# Nanobody substitutions against a Burkholderiales HTH protein

The target is an HTH cro/C1-type domain-containing protein from Burkholderiales.

Target sequence: MKNADDTAEYIKNANKMLDAVIAKLGLKNDAALSRRLEVAPPVISKIRHGRLRVGASILISLHETSNFSIAELKSFF

Starting nanobody, numbered sequentially along the chain: QVKLQESGGGLVQPGGSLRLSCASSVPISIFDYMGWYRQAPGKQRELVAGIDSDGNTMYADSVKGRFTISRDDAKNTVFLQMNSLTTEDTAVYYCNALRFLLDDYAQYWGQGTQVTVSS

Predicted starting complex, target first:
């Protein structure tokens, strides 16, 4: 990570991506997203707080559940 | 290779109790979180209960106060004590484990055990 502004921007963009998926799927909150993705709740929480980067596993899971393309998901960054 | 095997399911009357076990082929101390999910016919698989490596627990609202998740690291096993069962608890119950990697995560699933609550 190059500096604090780049890190904060990355986290903000990751949160925007998660919010967009939640909105597209008509979900109520992160708990509902975790259930839809069939991932343990800590995965979403860590991404929201910048403690886990948006990696291949979550991108594939979001793509498969939301029908956002990988390109669309990556465009948040 | 990580393997999770559930046991303890079966047929039980409403109001009854069951205890599910999830045996791991590896020390459960390597997992950051473990949990129980369930899937009833025609429904999406849902988280029932979870436990982290520090022993902190979480429960779905529908089971809070009736179900208790626990772990025994010496036995490489996670348990789900299910009390005051109702027909709404009928489902296949799956054990799940989560391990965080550097920039990703891995999840592992058991094969499931059937719980049927019926008079």
């Amino acid at each position: 990570m190059k500096n604090a502004d780049d890190t904060a921007e990355y986290i903000k963009n990751a949160n925007k991506m998660l919010d967009a998926v939640i909105a597209k799927l008509g979900l109520k909150n992160d708990a509902a997203l975790s259930r839809r993705l069939e991932v343990a709740p800590p995965v979403i929480s860590k991404i929201r707080h910048g403690r886990l980067r948006v990696g291949a596993s979550i991108l594939i899971s979001l793509h498969e559940t939301s029908n956002f393309s990988i390109a669309e998901l990556k465009s948040f960054f | 290779q990580v393997k999770l095997q559930e046991s303890g399911g079966g047929l039980v009357q409403p109001g009854g109790s069951l205890r599910l076990s999830c045996a791991s082929s590896v020390p459960i101390s390597i997992f950051d979180y473990m949990g129980w999910y369930r899937q009833a016919p025609g429904k999406q698989r849902e988280l029932v209960a979870g436990i982290d490596s520090d022993g902190n627990t979480m429960y779905a609202d529908s089971v809070k106060g009736r179900f208790t998740i626990s772990r025994d690291d010496a036995k490489n096993t996670v348990f789900l004590q299910m009390n005051s069962l109702t027909t709404e608890d009928t489902a296949v119950y799956y054990c799940n484990a989560l391990r965080f990697l550097l920039d990703d995560y891995a999840q592992y699933w058991g094969q499931g055990t059937q719980v049927t609550v019926s008079s």

All structures and binding effects here are computed predictions, not laboratory measurements.

Mutant 1. Phe100→Trp changes a residue in the nanobody's CDR3 that rests against target Pro42, Val43, Lys46 and Leu52. The mutant is predicted to bind worse than the starting sequence, which remains the working design. No reliable bound arrangement emerges, perhaps because the larger indole does not fit this mostly nonpolar patch.

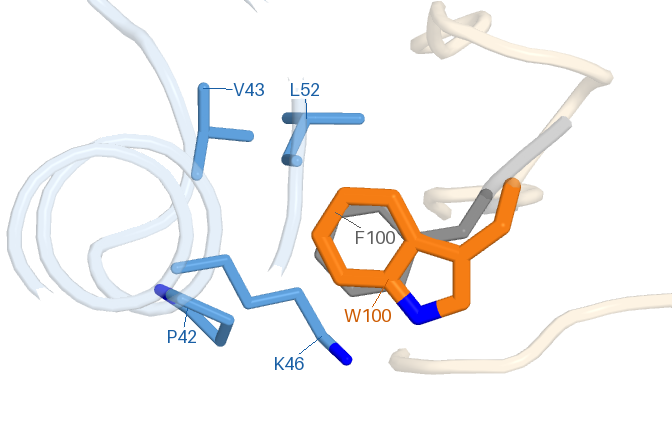
Phe100→Trp, with the old side chain in gray, the new one in orange, and target Pro42, Val43, Lys46 and Leu52 in blue. Dashes in these pictures mark polar contacts in a single prediction; the text goes by what most predictions agree on, which may be fewer bonds.

Mutant 2. Asp103→Ile replaces a CDR3 residue that only grazes target Leu52, Arg53 and Gly55. Predicted binding is worse, and the nanobody's placement becomes uncertain. The aspartate may offer a useful negative charge near target Arg53 or help shape the loop.

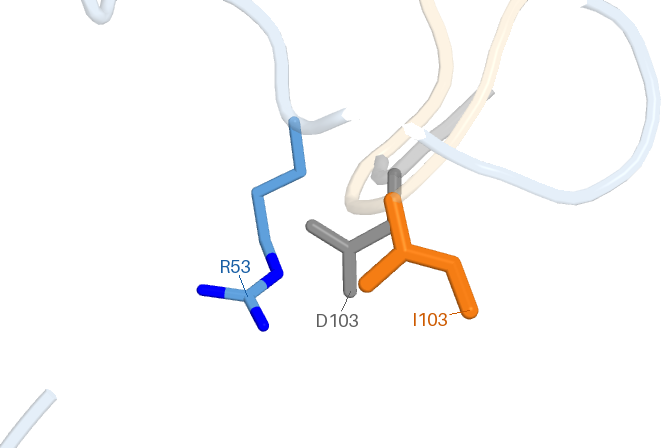
Asp103→Ile beside target Arg53.

Mutant 3. Tyr105→Phe removes the hydroxyl from a CDR3 ring lying against target Val39, Val43, Ser57 and Ile58. Predicted binding is about the same, so tyrosine stays. Phenylalanine keeps these contacts except Ile58, while binder Met58 loses touch with target Pro41. The hydroxyl appears dispensable.

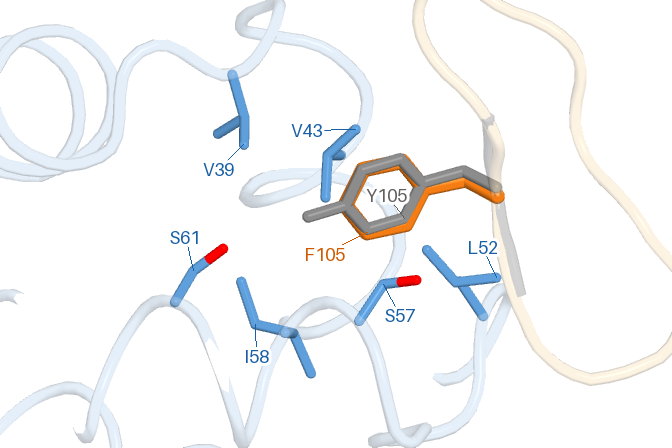
Tyr105→Phe among target Val39, Val43, Ser57 and Ile58.

Mutant 4. Tyr33→Gly removes a CDR1 side chain that sits against target Pro42. This mutant is predicted to bind worse and gives no dependable complex. Aromatic rings pair well with proline, so losing that surface is a likely cause, though glycine may also loosen the loop.

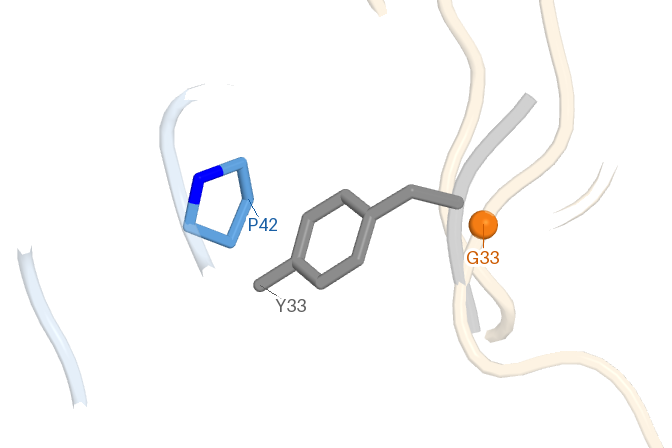
Tyr33→Gly beside target Pro42.

Mutant 5. Gln107→Ala shortens a CDR3 residue that hydrogen-bonds to the backbone of target Glu38 and Ala40 and touches Val39. Binding is predicted to worsen, with no clear docking position. Alanine cannot make those side-chain bonds, which probably fasten CDR3 to this target loop.

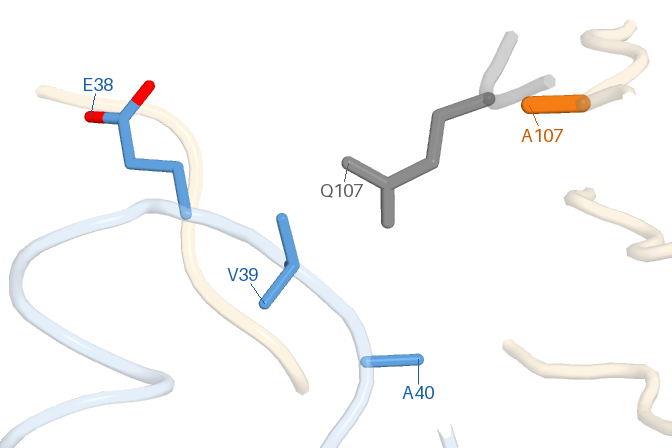
Gln107→Ala with target Glu38, Val39 and Ala40.

Mutant 6. Met58→Glu puts an acid in CDR2, where methionine leans on target Pro41. The mutant is predicted to bind better and becomes the working design. Glutamate only brushes Pro41, while binder Arg45 gains packing against its salt-bridge partner, target Glu38. That closer fit may help, as may added negative charge near a site rich in basic residues.

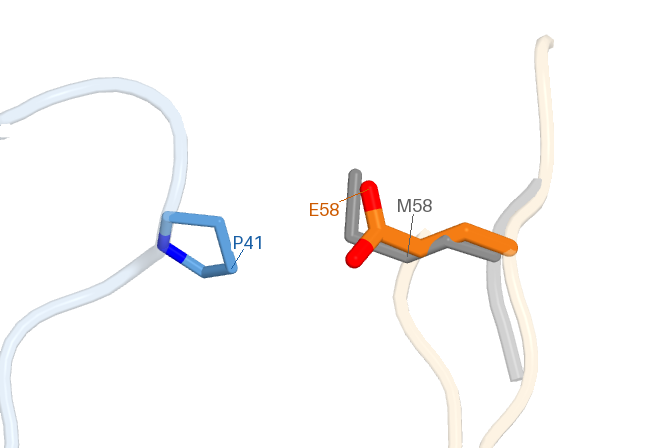
Met58→Glu beside target Pro41.

Mutant 7. Glu58→Asp shortens the new acid, which lightly touches target Pro41. Predicted binding is essentially unchanged, and glutamate is kept. Aspartate makes no lasting target contact, suggesting that charge or polarity matters more here than packing.

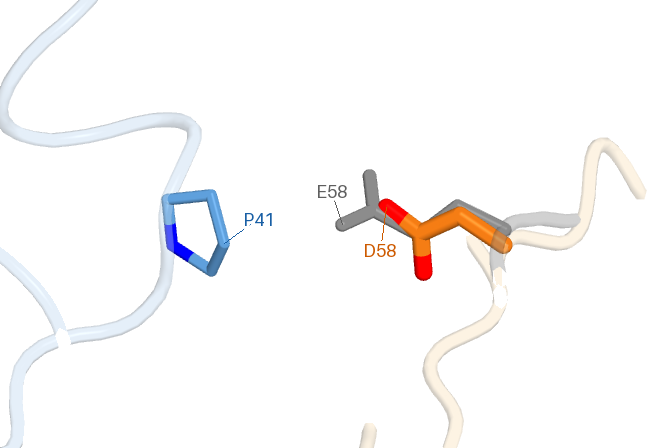
Glu58→Asp near target Pro41.

Mutant 8. Asp104→Tyr replaces a CDR3 residue that nestles against target Ser57 and hydrogen-bonds to its backbone and side chain. The mutant is predicted to bind far worse and cannot be placed reliably. Ser57 lies near the start of a helix, where a small carboxylate can accept bonds from exposed backbone NH groups. A bulky ring probably cannot fill that role.

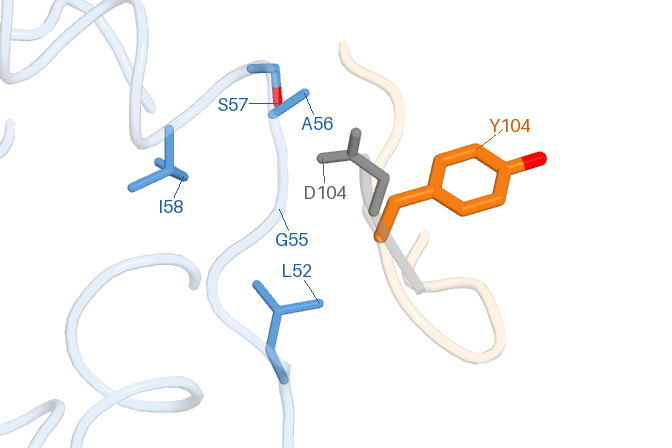
Asp104→Tyr with target Gly55, Ala56, Ser57 and Ile58.

Mutant 9. Asp104→Glu lengthens the same side chain at target Ser57 while keeping its charge. Predicted binding is worse. Glutamate still bonds to the serine side chain but loses the backbone bond and the packing, and binder Arg45 loses its packing against target Glu38. Charge alone seems insufficient without aspartate's shorter reach.

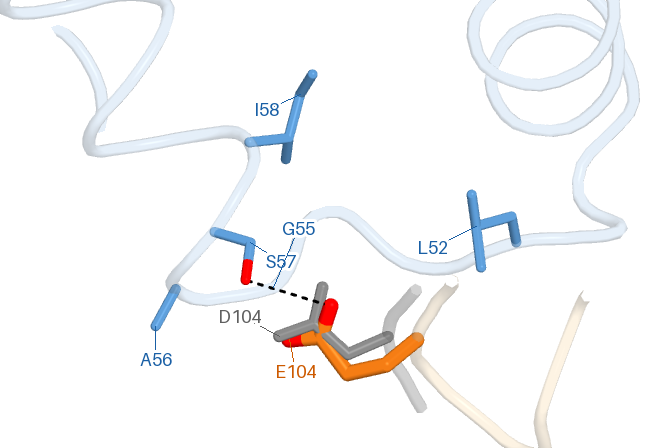
Asp104→Glu with target Gly55, Ala56, Ser57 and Ile58.

Mutant 10. Leu101→Thr places a smaller, polar residue at a CDR3 position with no persistent target contact. This mutant is predicted to bind better, and the substitution joins the working design. Threonine makes no such contact either, so the contacts do not explain the gain. An effect on loop shape is possible.

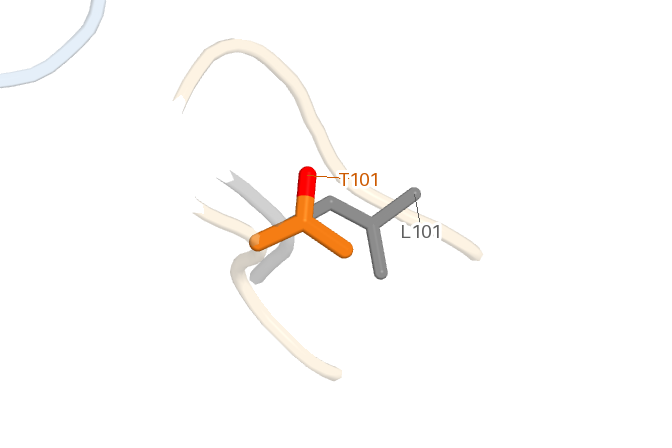
Leu101→Thr, with no target residue close enough to draw.

Mutant 11. Asn96→Met alters a residue at the base of CDR3 that has no regular contact with the target. Binding is predicted to be better, so methionine is carried forward. It just reaches target Ala40, and binder framework residue Gln44 gains a hydrogen bond to the backbone of target Arg36. The benefit may come from a small shift in how the nanobody sits.

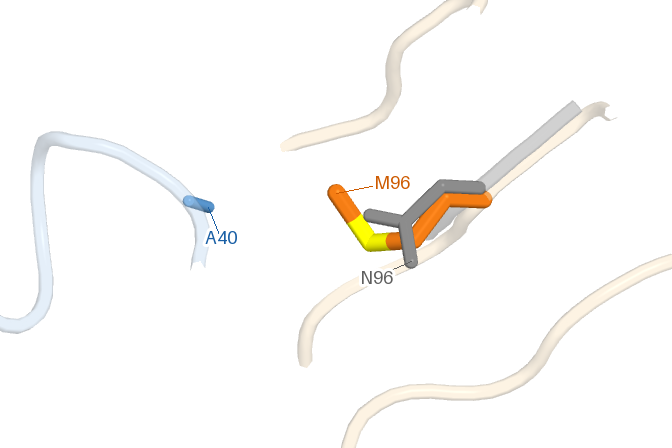
Asn96→Met near target Ala40.

Mutant 12. Arg99→Gln removes a positive charge from a CDR3 position without stable target contacts. The mutant is predicted to bind about equally well, and arginine stays. Glutamine does not engage the target either. Binder Gln44 loses a bond to the backbone of target Arg35, apparently at little cost.

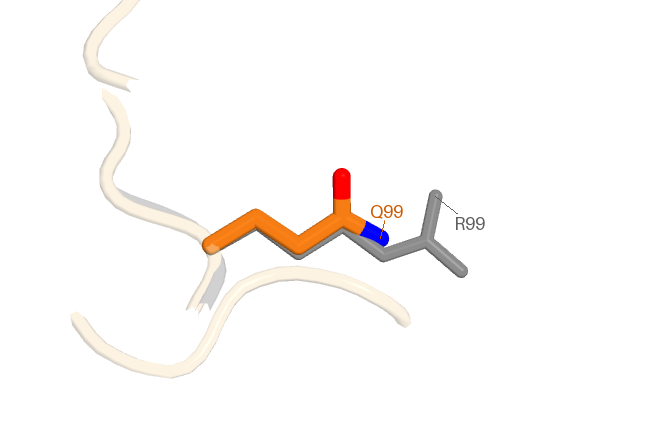
Arg99→Gln, with no target residue within drawing range.

Mutant 13. Asp104→Met replaces the aspartate that now bonds to the backbone of target Ala56 as well as to Ser57. Predicted binding is far worse. Methionine only skims target Leu52, binder Gln44 loses its bond to target Arg35, and binder Tyr105 no longer rests on Ser57. As with tyrosine and glutamate, the likely problem is the loss of a short acid fitted to the start of the helix.

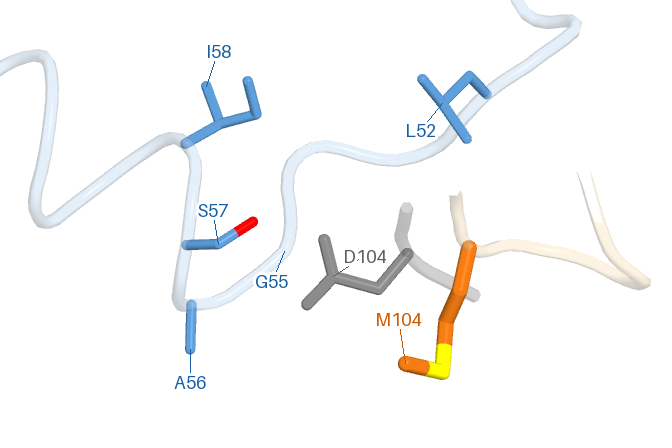
Asp104→Met with target Leu52, Ala56 and Ser57.

Mutant 14. Leu98→Arg introduces a charge where CDR3 presses against target Pro42 and Val43. The mutant is predicted to bind far worse, with no well-defined complex. Burying a long, charged side chain against this nonpolar surface is probably costly.

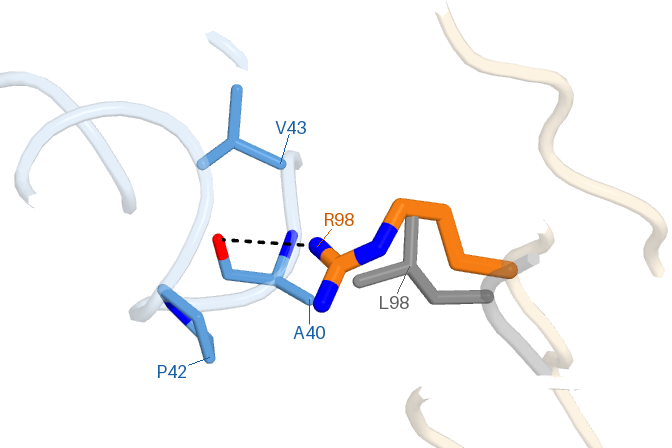
Leu98→Arg with target Ala40, Pro42 and Val43.

Mutant 15. Tyr105→Ile replaces the residue that covers target Val39, Val43, Ser57 and Ile58 and bonds to Ser57 through its own backbone. Binding is predicted to be far worse. Isoleucine touches target Val43, Leu52 and Ile58 but misses Val39 and Ser57, and binder Gln44 loses its hold on target Arg36. Since phenylalanine is tolerated, a broad aromatic ring seems to be what matters.

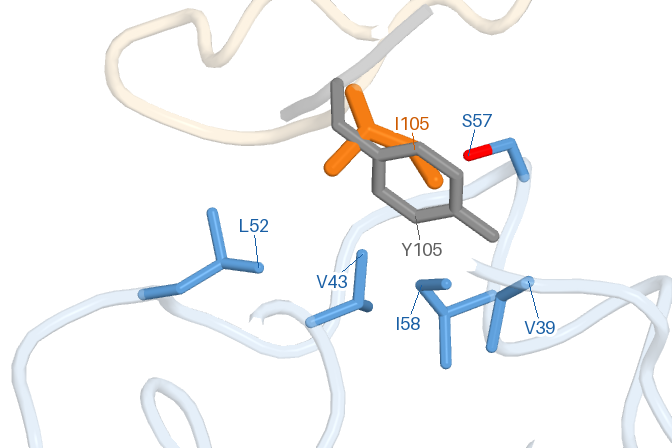
Tyr105→Ile among target Val39, Val43, Leu52, Ser57 and Ile58.

Mutant 16. Gly55→Asp adds an acid at a position in the binder's CDR2 that makes no sustained target contact. Predicted binding hardly changes, so glycine remains. Aspartate also finds no partner, suggesting that extra negative charge does not help at every position.

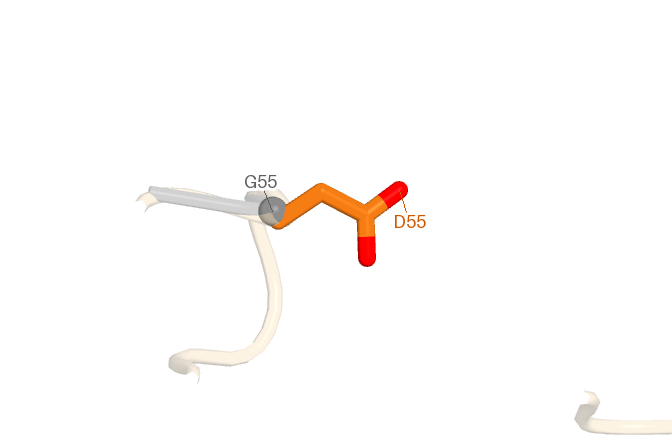
Binder Gly55→Asp, with no target residue near enough to show.

Mutant 17. Phe100→Arg exchanges the ring against target Pro42, Val43, Lys46 and Leu52 for a flexible, positive side chain. The mutant is predicted to bind far worse. Arginine bonds to the backbone of target Arg51 but retains only Leu52 from the old patch. Binder Gln44 also loses its contacts with target Arg36, and binder Arg45 its backbone bond to target Glu38. Given that tryptophan fares worse too, the patch seems to prefer a nonpolar ring of phenylalanine's size.

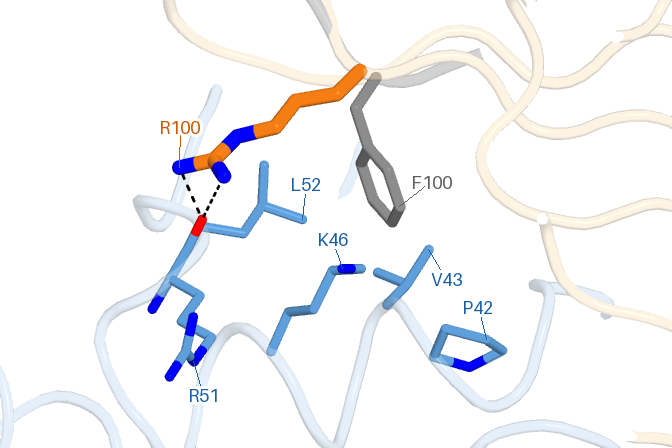
Phe100→Arg with target Pro42, Val43, Lys46, Arg51 and Leu52.

The best design overall carries Met58→Glu + Asn96→Met + Leu101→Thr. It is predicted to bind far better than the starting nanobody, and its interface is modelled with confidence.

Final sequence: QVKLQESGGGLVQPGGSLRLSCASSVPISIFDYMGWYRQAPGKQRELVAGIDSDGNTEYADSVKGRFTISRDDAKNTVFLQMNSLTTEDTAVYYCMALRFTLDDYAQYWGQGTQVTVSS

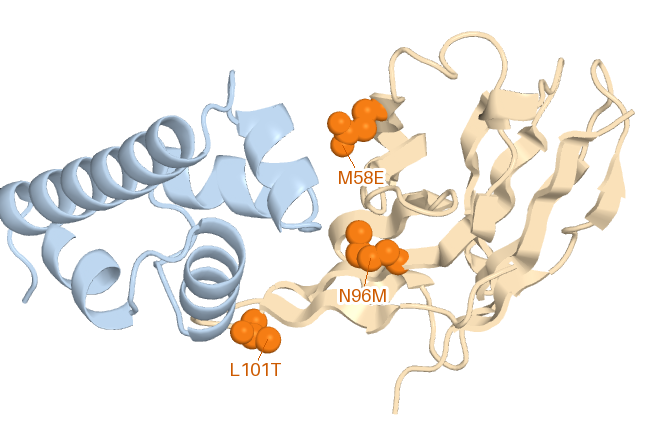
The final complex, with the target in pale blue, the nanobody in pale orange, and the side chains of Met58→Glu + Asn96→Met + Leu101→Thr as orange spheres.

The predictions favor a binder that covers the target's nonpolar surface around Pro42 and Val43 with an aromatic Tyr33, an aliphatic Leu98, Phe100, and tyrosine or phenylalanine at 105. They also favor polar groups that meet the target's backbone: Asp104 at Ala56 and Ser57, and Gln107 at Glu38 and Ala40. In the modelled framework, binder Gln44 bonds to the backbone of target Arg35 and Arg36, Arg45 forms a salt bridge with target Glu38, and Leu47 lies against target Pro41.

The predicted gains come from outside this core, through an acid at binder position 58, methionine at 96 and threonine at 101. The predictions argue against putting arginine at 98 or 100, enlarging the ring at 100, removing the rings at 33 or 105, trimming Gln107, exchanging Asp103 for isoleucine, or replacing Asp104, even with glutamate.